Side-chain fit between a helical minibinder and a bacterial superoxide dismutase

A protein surface that mixes aromatic and aliphatic side chains with charged groups and exposed backbone poses a difficult chemical problem. A binder must cover the nonpolar parts closely while compensating the polar groups for the water it displaces. The site considered here was such a surface, formed mainly by helices and loops of a bacterial superoxide dismutase, and the binder was a helical miniprotein of 70 residues. All structures and binding effects described here were predicted by computation, and none was measured.

The target sequence was: MSTPKIPLPFSGNPAGLSEQTLNIHHDKLYYGYVDKKDEIQEKLNGLSRGGDVASANQTYSELRALKDGETFAVNGVYLHEWYFENMGGDGQMQGPLAQALTQEYGSLENFISYFSACGLAARGWTVLAWDTHDQALRVYTGDAHNQGGVWGAIPLLVMDVYEHAYFMDFGSDRKTYIKNFMTNINWSKVEDRYSKIQNMSSVN

The starting binder sequence was: GIAAEAKRVMNELGIVAAEREAKDPPFGMRIQDEVSSLLEQAEEAIREGDEERMREVIERQRRLIERIRQ

Modelled complex:
Amino acid sequence: MSTPKIPLPFSGNPAGLSEQTLNIHHDKLYYGYVDKKDEIQEKLNGLSRGGDVASANQTYSELRALKDGETFAVNGVYLHEWYFENMGGDGQMQGPLAQALTQEYGSLENFISYFSACGLAARGWTVLAWDTHDQALRVYTGDAHNQGGVWGAIPLLVMDVYEHAYFMDFGSDRKTYIKNFMTNINWSKVEDRYSKIQNMSSVN
Amino acid sequence: GIAAEAKRVMNELGIVAAEREAKDPPFGMRIQDEVSSLLEQAEEAIREGDEERMREVIERQRRLIERIRQ
């Protein structure tokens, strides 16, 4: 079964991002990851179900190349979907997650400052996540779609800082892009993600 | 002028690199630093109005675009 291509969940030009940037980012890059994910998973299904895996090795084998591409494509799909879903709002941080962030960082201003600084330090992604092992809020960075993810951490707020996300509109001014992103977060979506995680914990 | 051309080529490099990354992620990963470095150099040359640097960066960007398209 093919992976569904999810339409942009907002209208207009959130965070100062042009129609051209959004069309390329969504219609070319995100769709490309969806197609690549399906292609790789089809090939891996063949190999896992009786295909020839005798040549597997950690350097130059078809299986090695497919496994490396798999996590890049799969995370490329998920991270871009999360990113688009948490854009297009008014950036107003209210609710249980906002209260938890206030407690953890001392203020929402401190959280915004720290998350933004992490965005400057990363090459690909900055993610506020719920760490299920430590039962704690964490900001993690990744330098690629398949780099920096923490097993057992569930993304809540996802910010793309690859140059392709902003360079046609902001050039090298990542700081201004991040400022605009932070003021255009669809915070109710982020709170909904947090609520779903907390409800799962309370059921168990 | 040269600044407008430098901006156009900078945008083309970004687009071509993103499209190639989507189709061939391992290749995209290998060239990511080189692409990022040239994009930064182009922006700096444009910001400074340095026409000779703009010409040099445009040439380097066009060569990288060709490599990405192969």

Each round made one mutation in the template, meaning the best design up to that point, and compared the variant with it.

In round 1, binder Asn11 to Met, in the first helix, left the modelled interaction about the same. The starting design could not be placed reliably on the target, so the asparagine had no contacts to compare. The methionine lay against target Met168, but this nonpolar pairing brought no evident advantage and was not kept.

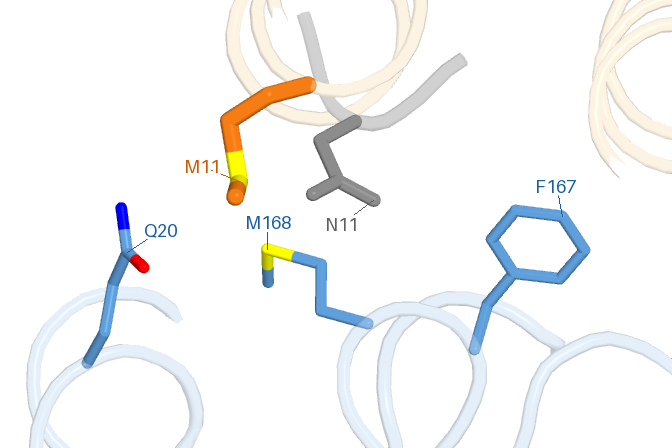
Binder Asn11 to Met is shown with the old side chain in gray, the new one in orange, and target Gln20, Phe167 and Met168 in blue. Only one of the repeated predictions is pictured each time, with dashes for its possible hydrogen bonds; a bond that most other predictions lack is treated as absent in the text.

Round 2 changed the neighbouring binder residue, Met10 to Leu, and the predicted strength held level. One hydrophobic side chain replaced another, and neither version had a dependable position on the target. The starting design remained the template.

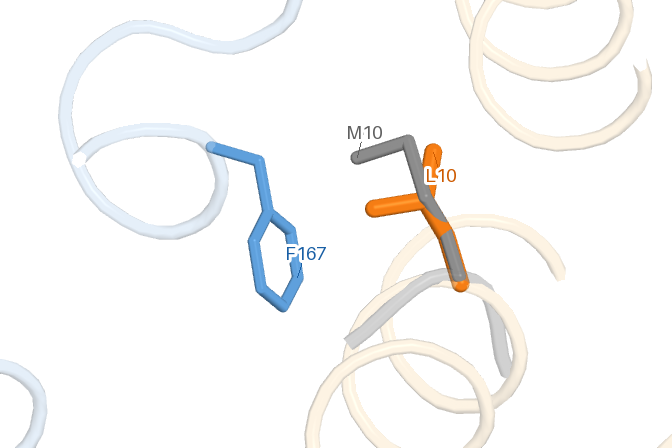
Binder Met10 to Leu is shown with target Phe167.

Binder Pro25 to Asp, in the second helix, made the modelled interaction weaker in round 3. The mutation exchanged a rigid, nonpolar ring for a charged group, but with no trustworthy complex for either design, the loss could not be traced to a contact. Proline was retained.

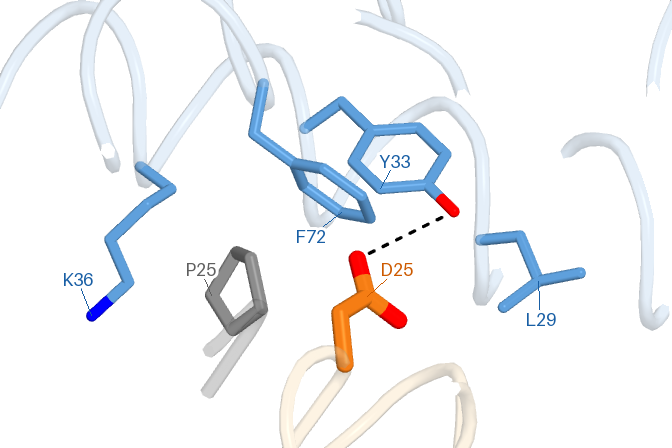
Binder Pro25 to Asp is shown with target Leu29, Tyr33, Lys36 and Phe72.

Round 4 tested binder Asn11 to Thr, with no appreciable effect on predicted binding. The small, branched threonine left the binder's placement as uncertain as before, and the template kept its asparagine.

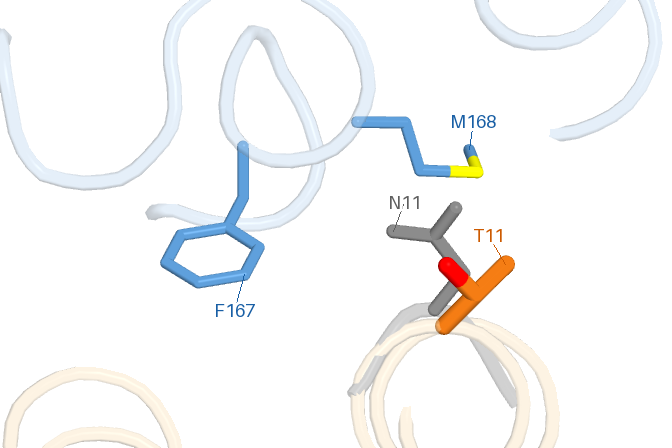
Binder Asn11 to Thr is shown with target Phe167 and Met168.

With binder Ala22 to Val in round 5, the modelled interaction became stronger. The binder now took up a defined position, with this first-helix valine resting against target Leu29, Gly32 and Tyr33. A glycine leaves a shallow hollow on a helix surface, and the added methyl groups probably filled the space between its larger neighbours. This variant became the template.

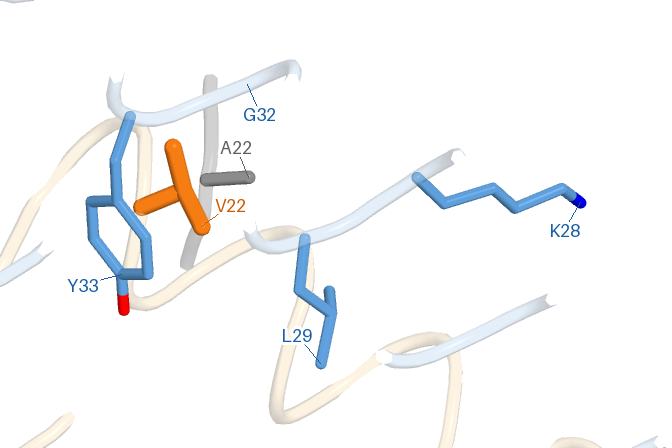
Binder Ala22 to Val is shown with target Lys28, Leu29, Gly32 and Tyr33.

In round 6, binder Glu43 to Gln, in the second helix, weakened the predicted interaction. The glutamate had lain against target Gly171 and hydrogen bonded to both the backbone and the side chain of Ser172. With glutamine, the binder could no longer be placed with confidence. Since the two residues are similar in size, the charged carboxylate, a better hydrogen bond acceptor than an amide, was probably what mattered. Glutamate stayed.

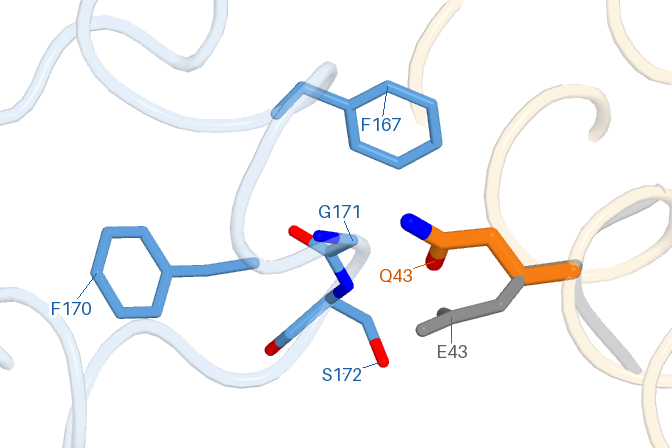
Binder Glu43 to Gln is shown, laid onto the template's pose, with target Phe167, Phe170, Gly171 and Ser172.

Round 7 introduced binder Gln32 to Ser, also in the second helix, and the modelled interaction was essentially unchanged. The glutamine had only grazed target Arg123 and Tyr162, while the shorter serine made no lasting contact. Those marginal contacts apparently contributed little, and the template was left as it was.

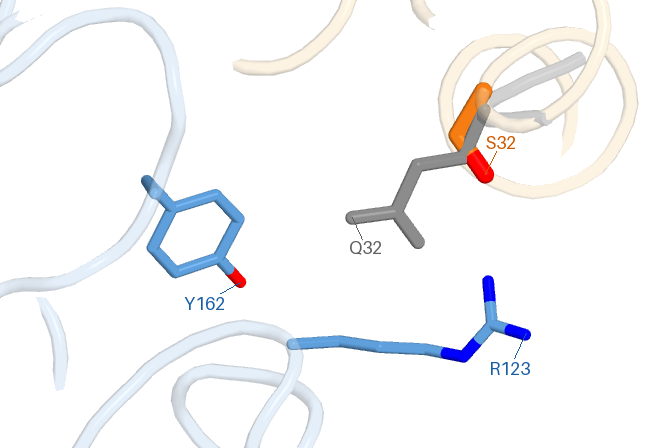
Binder Gln32 to Ser is shown with target Arg123 and Tyr162.

Binder Gln32 to Arg, in round 8, made the modelled interaction far stronger. Where glutamine had merely brushed the surface, arginine lay along target Arg123 and hydrogen bonded to the backbone of Arg123 and Asp143. This brought like charges close together, but a long side chain donating hydrogen bonds to backbone carbonyls seemingly outweighed any repulsion. Elsewhere, binder Glu21 gained a hydrogen bond to target Tyr162, and binder Glu40 lost its contact with target Ser172. Arg32 was carried forward.

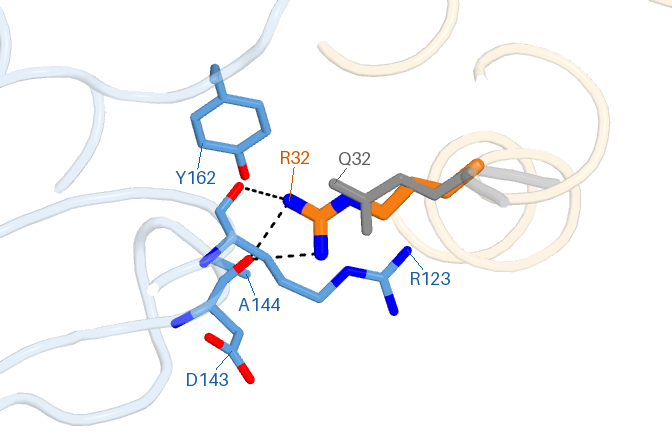
Binder Gln32 to Arg is shown with target Arg123, Asp143, Ala144 and Tyr162.

Round 9 changed binder Ile31 to Tyr, and predicted binding grew weaker. Neither residue at this second-helix position touched the target consistently. However, binder Lys7 lost its hydrogen bond to the backbone of target Met168, and binder Arg32 no longer lay against target Arg123. The bulkier ring may have acted indirectly, by disturbing the arrangement of the binder's helices. Isoleucine was kept.

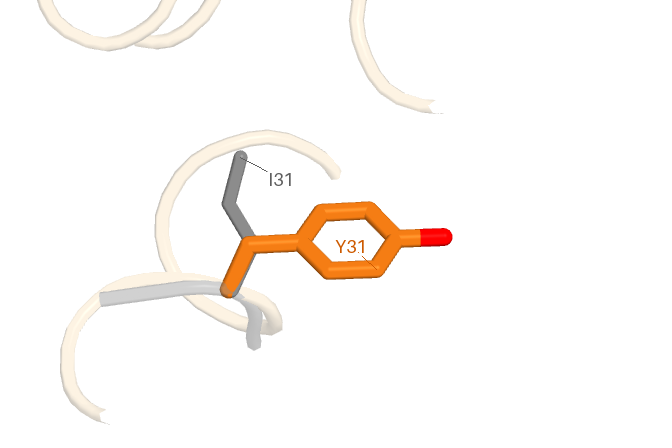
Binder Ile31 to Tyr is shown, with no target residue near enough to be drawn.

In round 10, binder Lys23 to Glu, in the first helix, made little difference to the modelled interaction. The lysine had scarcely reached target Lys36, whereas the glutamate formed a salt bridge with it, and binder Arg32 lost its packing against target Arg123. That loss may have offset the gain, or the ion pair may have been worth little, as is common where water competes for the charges. The mutation was not adopted.

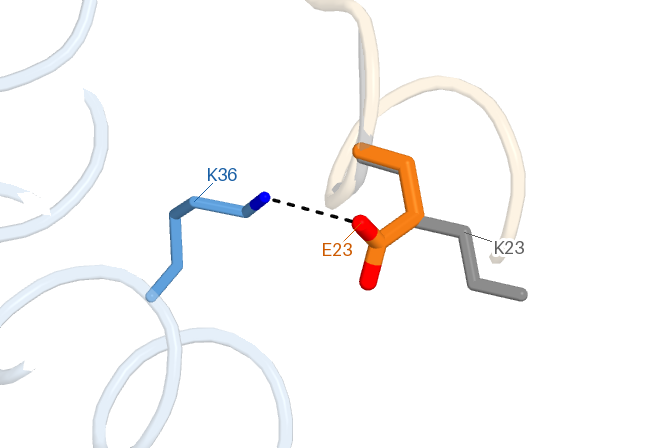
Binder Lys23 to Glu is shown with target Lys36.

Round 11 tested binder Glu43 to Asp, which strengthened the modelled interaction. Both acids sat against target Gly171 and Ser172 and hydrogen bonded to the serine's backbone and side chain, so the contacts alone did not explain the gain. Aspartate has one fewer rotatable bond and may have presented the same carboxylate at a smaller cost in flexibility. Asp43 entered the template.

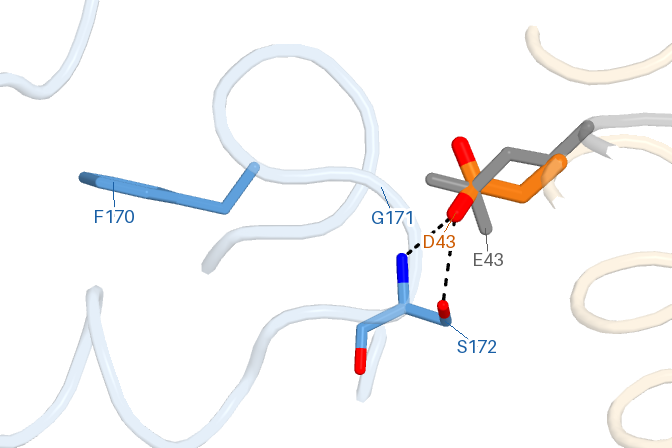
Binder Glu43 to Asp is shown with target Phe170, Gly171 and Ser172.

After binder Met10 to Arg in round 12, the predicted strength stayed about where it was. The methionine had made only glancing contact with target Phe167, and the arginine hydrogen bonded to that residue's backbone. Meanwhile, binder Lys7 lost its bond to the backbone of target Met168, suggesting an exchange of similar interactions with no net benefit. Met10 remained.

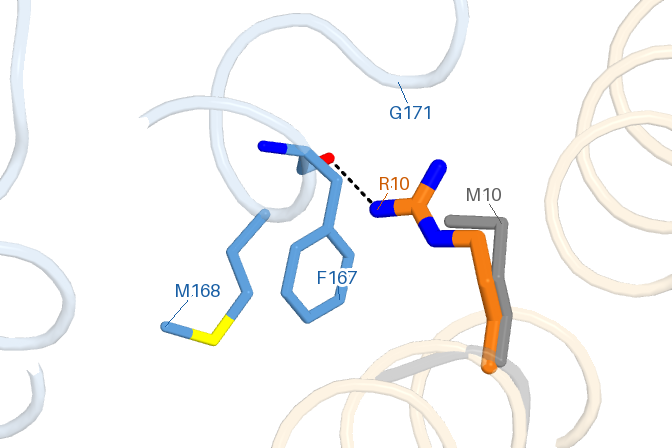
Binder Met10 to Arg is shown with target Phe167, Met168 and Gly171.

Binder Lys7 to Ile, in the first helix, left the modelled interaction much the same in round 13. The lysine's hydrogen bond to the backbone of target Met168 disappeared, and the isoleucine found no regular partner on the target. That bond therefore appeared dispensable, and its loss alone was unlikely to explain round 9. The template kept Lys7.

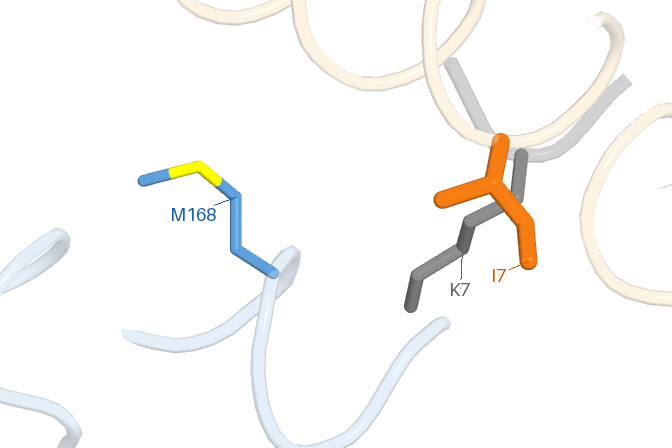
Binder Lys7 to Ile is shown with target Met168.

Round 14 changed binder Val22 to Ala, and the modelled interaction weakened. Alanine still touched target Tyr33 but no longer reached Leu29 or Gly32. In agreement with round 5, a lone methyl group seemed too small to cover this patch, even with Arg32 and Asp43 present in the binder. Valine was retained.

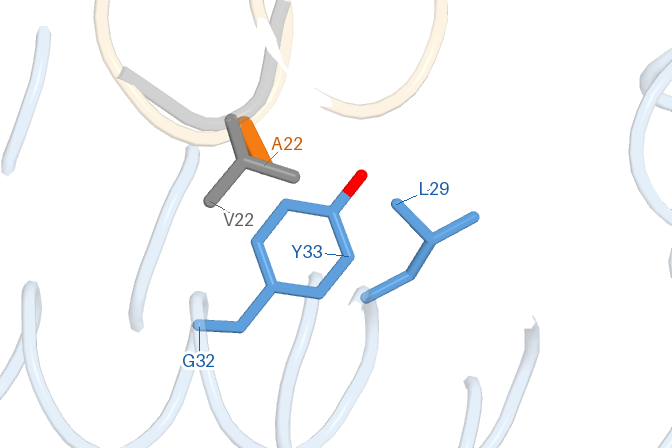
Binder Val22 to Ala is shown with target Leu29, Gly32 and Tyr33.

In round 15, binder Val22 to Trp made the predicted interaction far weaker. Tryptophan kept contact with target Gly32 and Tyr33, but gave up Leu29 and extended to Lys36. The indole was probably too large for the shallow hollow that valine occupied, which suggested that fit mattered more here than hydrophobic area. The template was unchanged.

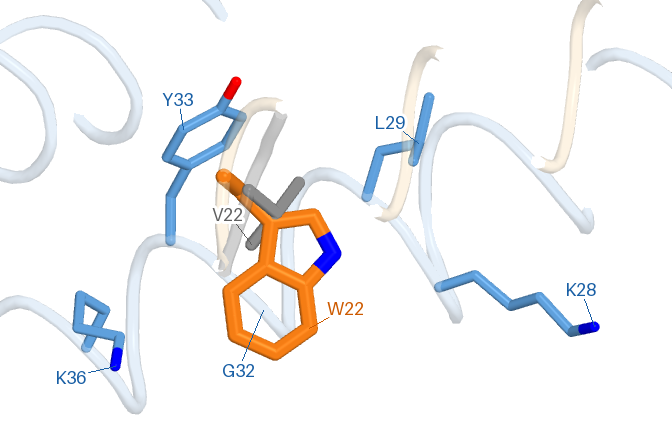
Binder Val22 to Trp is shown with target Lys28, Leu29, Gly32, Tyr33 and Lys36.

Round 16 introduced binder Asp43 to His, and the modelled interaction became weaker. Histidine stayed against target Gly171 but lost the packing and hydrogen bonds with Ser172. Together with the glutamine result, this pointed to a preference for a carboxylate beside this target loop. Aspartate was kept.

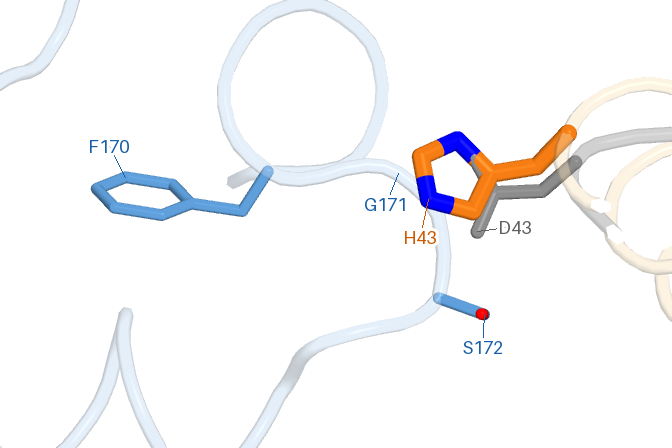
Binder Asp43 to His is shown with target Phe170, Gly171 and Ser172.

Binder Gly14 to Val, in the first helix, gave a stronger modelled interaction in round 17. The glycine had made no persistent contact, whereas valine nestled against target His164, Phe167 and Met168, and binder Asp43 gained a contact with target Phe167. The new side chain probably filled a gap over these rings and the methionine, and replacing a flexible glycine may also have steadied the helix. Val14 was carried forward.

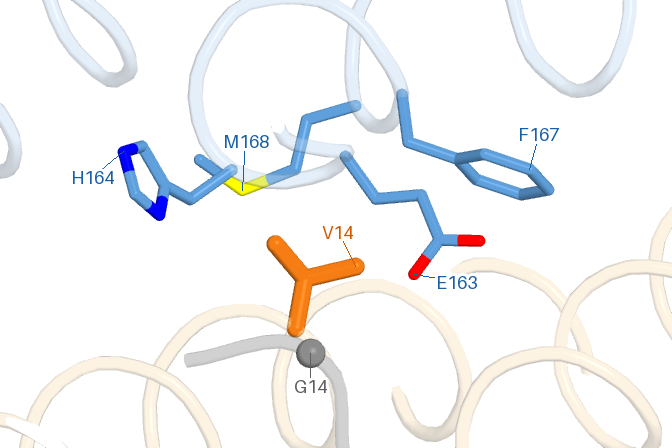
Binder Gly14 to Val is shown with target Glu163, His164, Phe167 and Met168.

The best design overall combined Gly14 to Val, Ala22 to Val, Gln32 to Arg and Glu43 to Asp. Its modelled interaction was far stronger than that of the starting design, and its interface was predicted with confidence.

Its sequence was: GIAAEAKRVMNELVIVAAEREVKDPPFGMRIRDEVSSLLEQADEAIREGDEERMREVIERQRRLIERIRQ

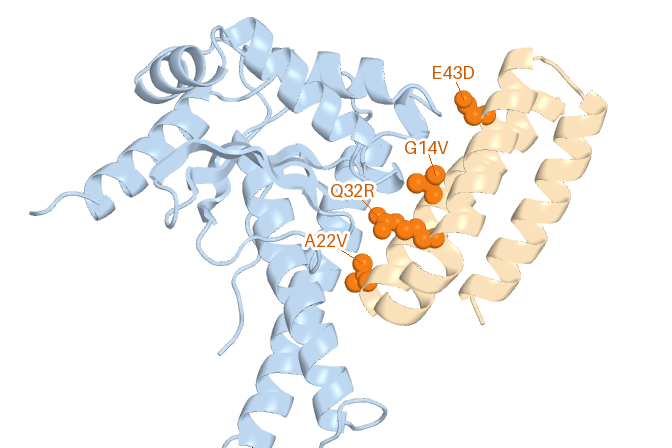
The whole final complex is shown with the target in pale blue, the binder in pale orange, and the side chains that differ from the start as orange spheres.

In this complex, the binder's first helix supplied mostly packing. Alongside the two valines, binder Met10 met target Phe167, binder Asn11 and Ile15 met target Met168, and binder Ala18 lay against target Leu29 and His164. Binder Glu21, Pro25 and Met29 gathered around target Phe72. The second helix added a salt bridge from binder Asp33 to target Arg123 and a hydrogen bond from binder Ser36 to target Glu163, while binder Leu39 rested on target Glu163 and Phe167. Most of these supporting positions were never varied, so their individual importance remained unknown.

For this target, the predictions favored compact, branched hydrophobic side chains at binder positions 14 and 22, the first against target His164, Phe167 and Met168, and the second against target Leu29, Gly32 and Tyr33. They favored polar groups that reached the backbone of the target's loops, namely an arginine at binder position 32 for target Arg123 and Asp143, and a carboxylate at binder position 43, preferably aspartate, for target Ser172. New polar contacts from binder positions 10 and 23 offered no net predicted gain. The binder choices that the predictions argued against were a very small or very bulky residue at 22, glutamine or histidine in place of the acid at 43, aspartate in place of Pro25, and tyrosine in place of Ile31.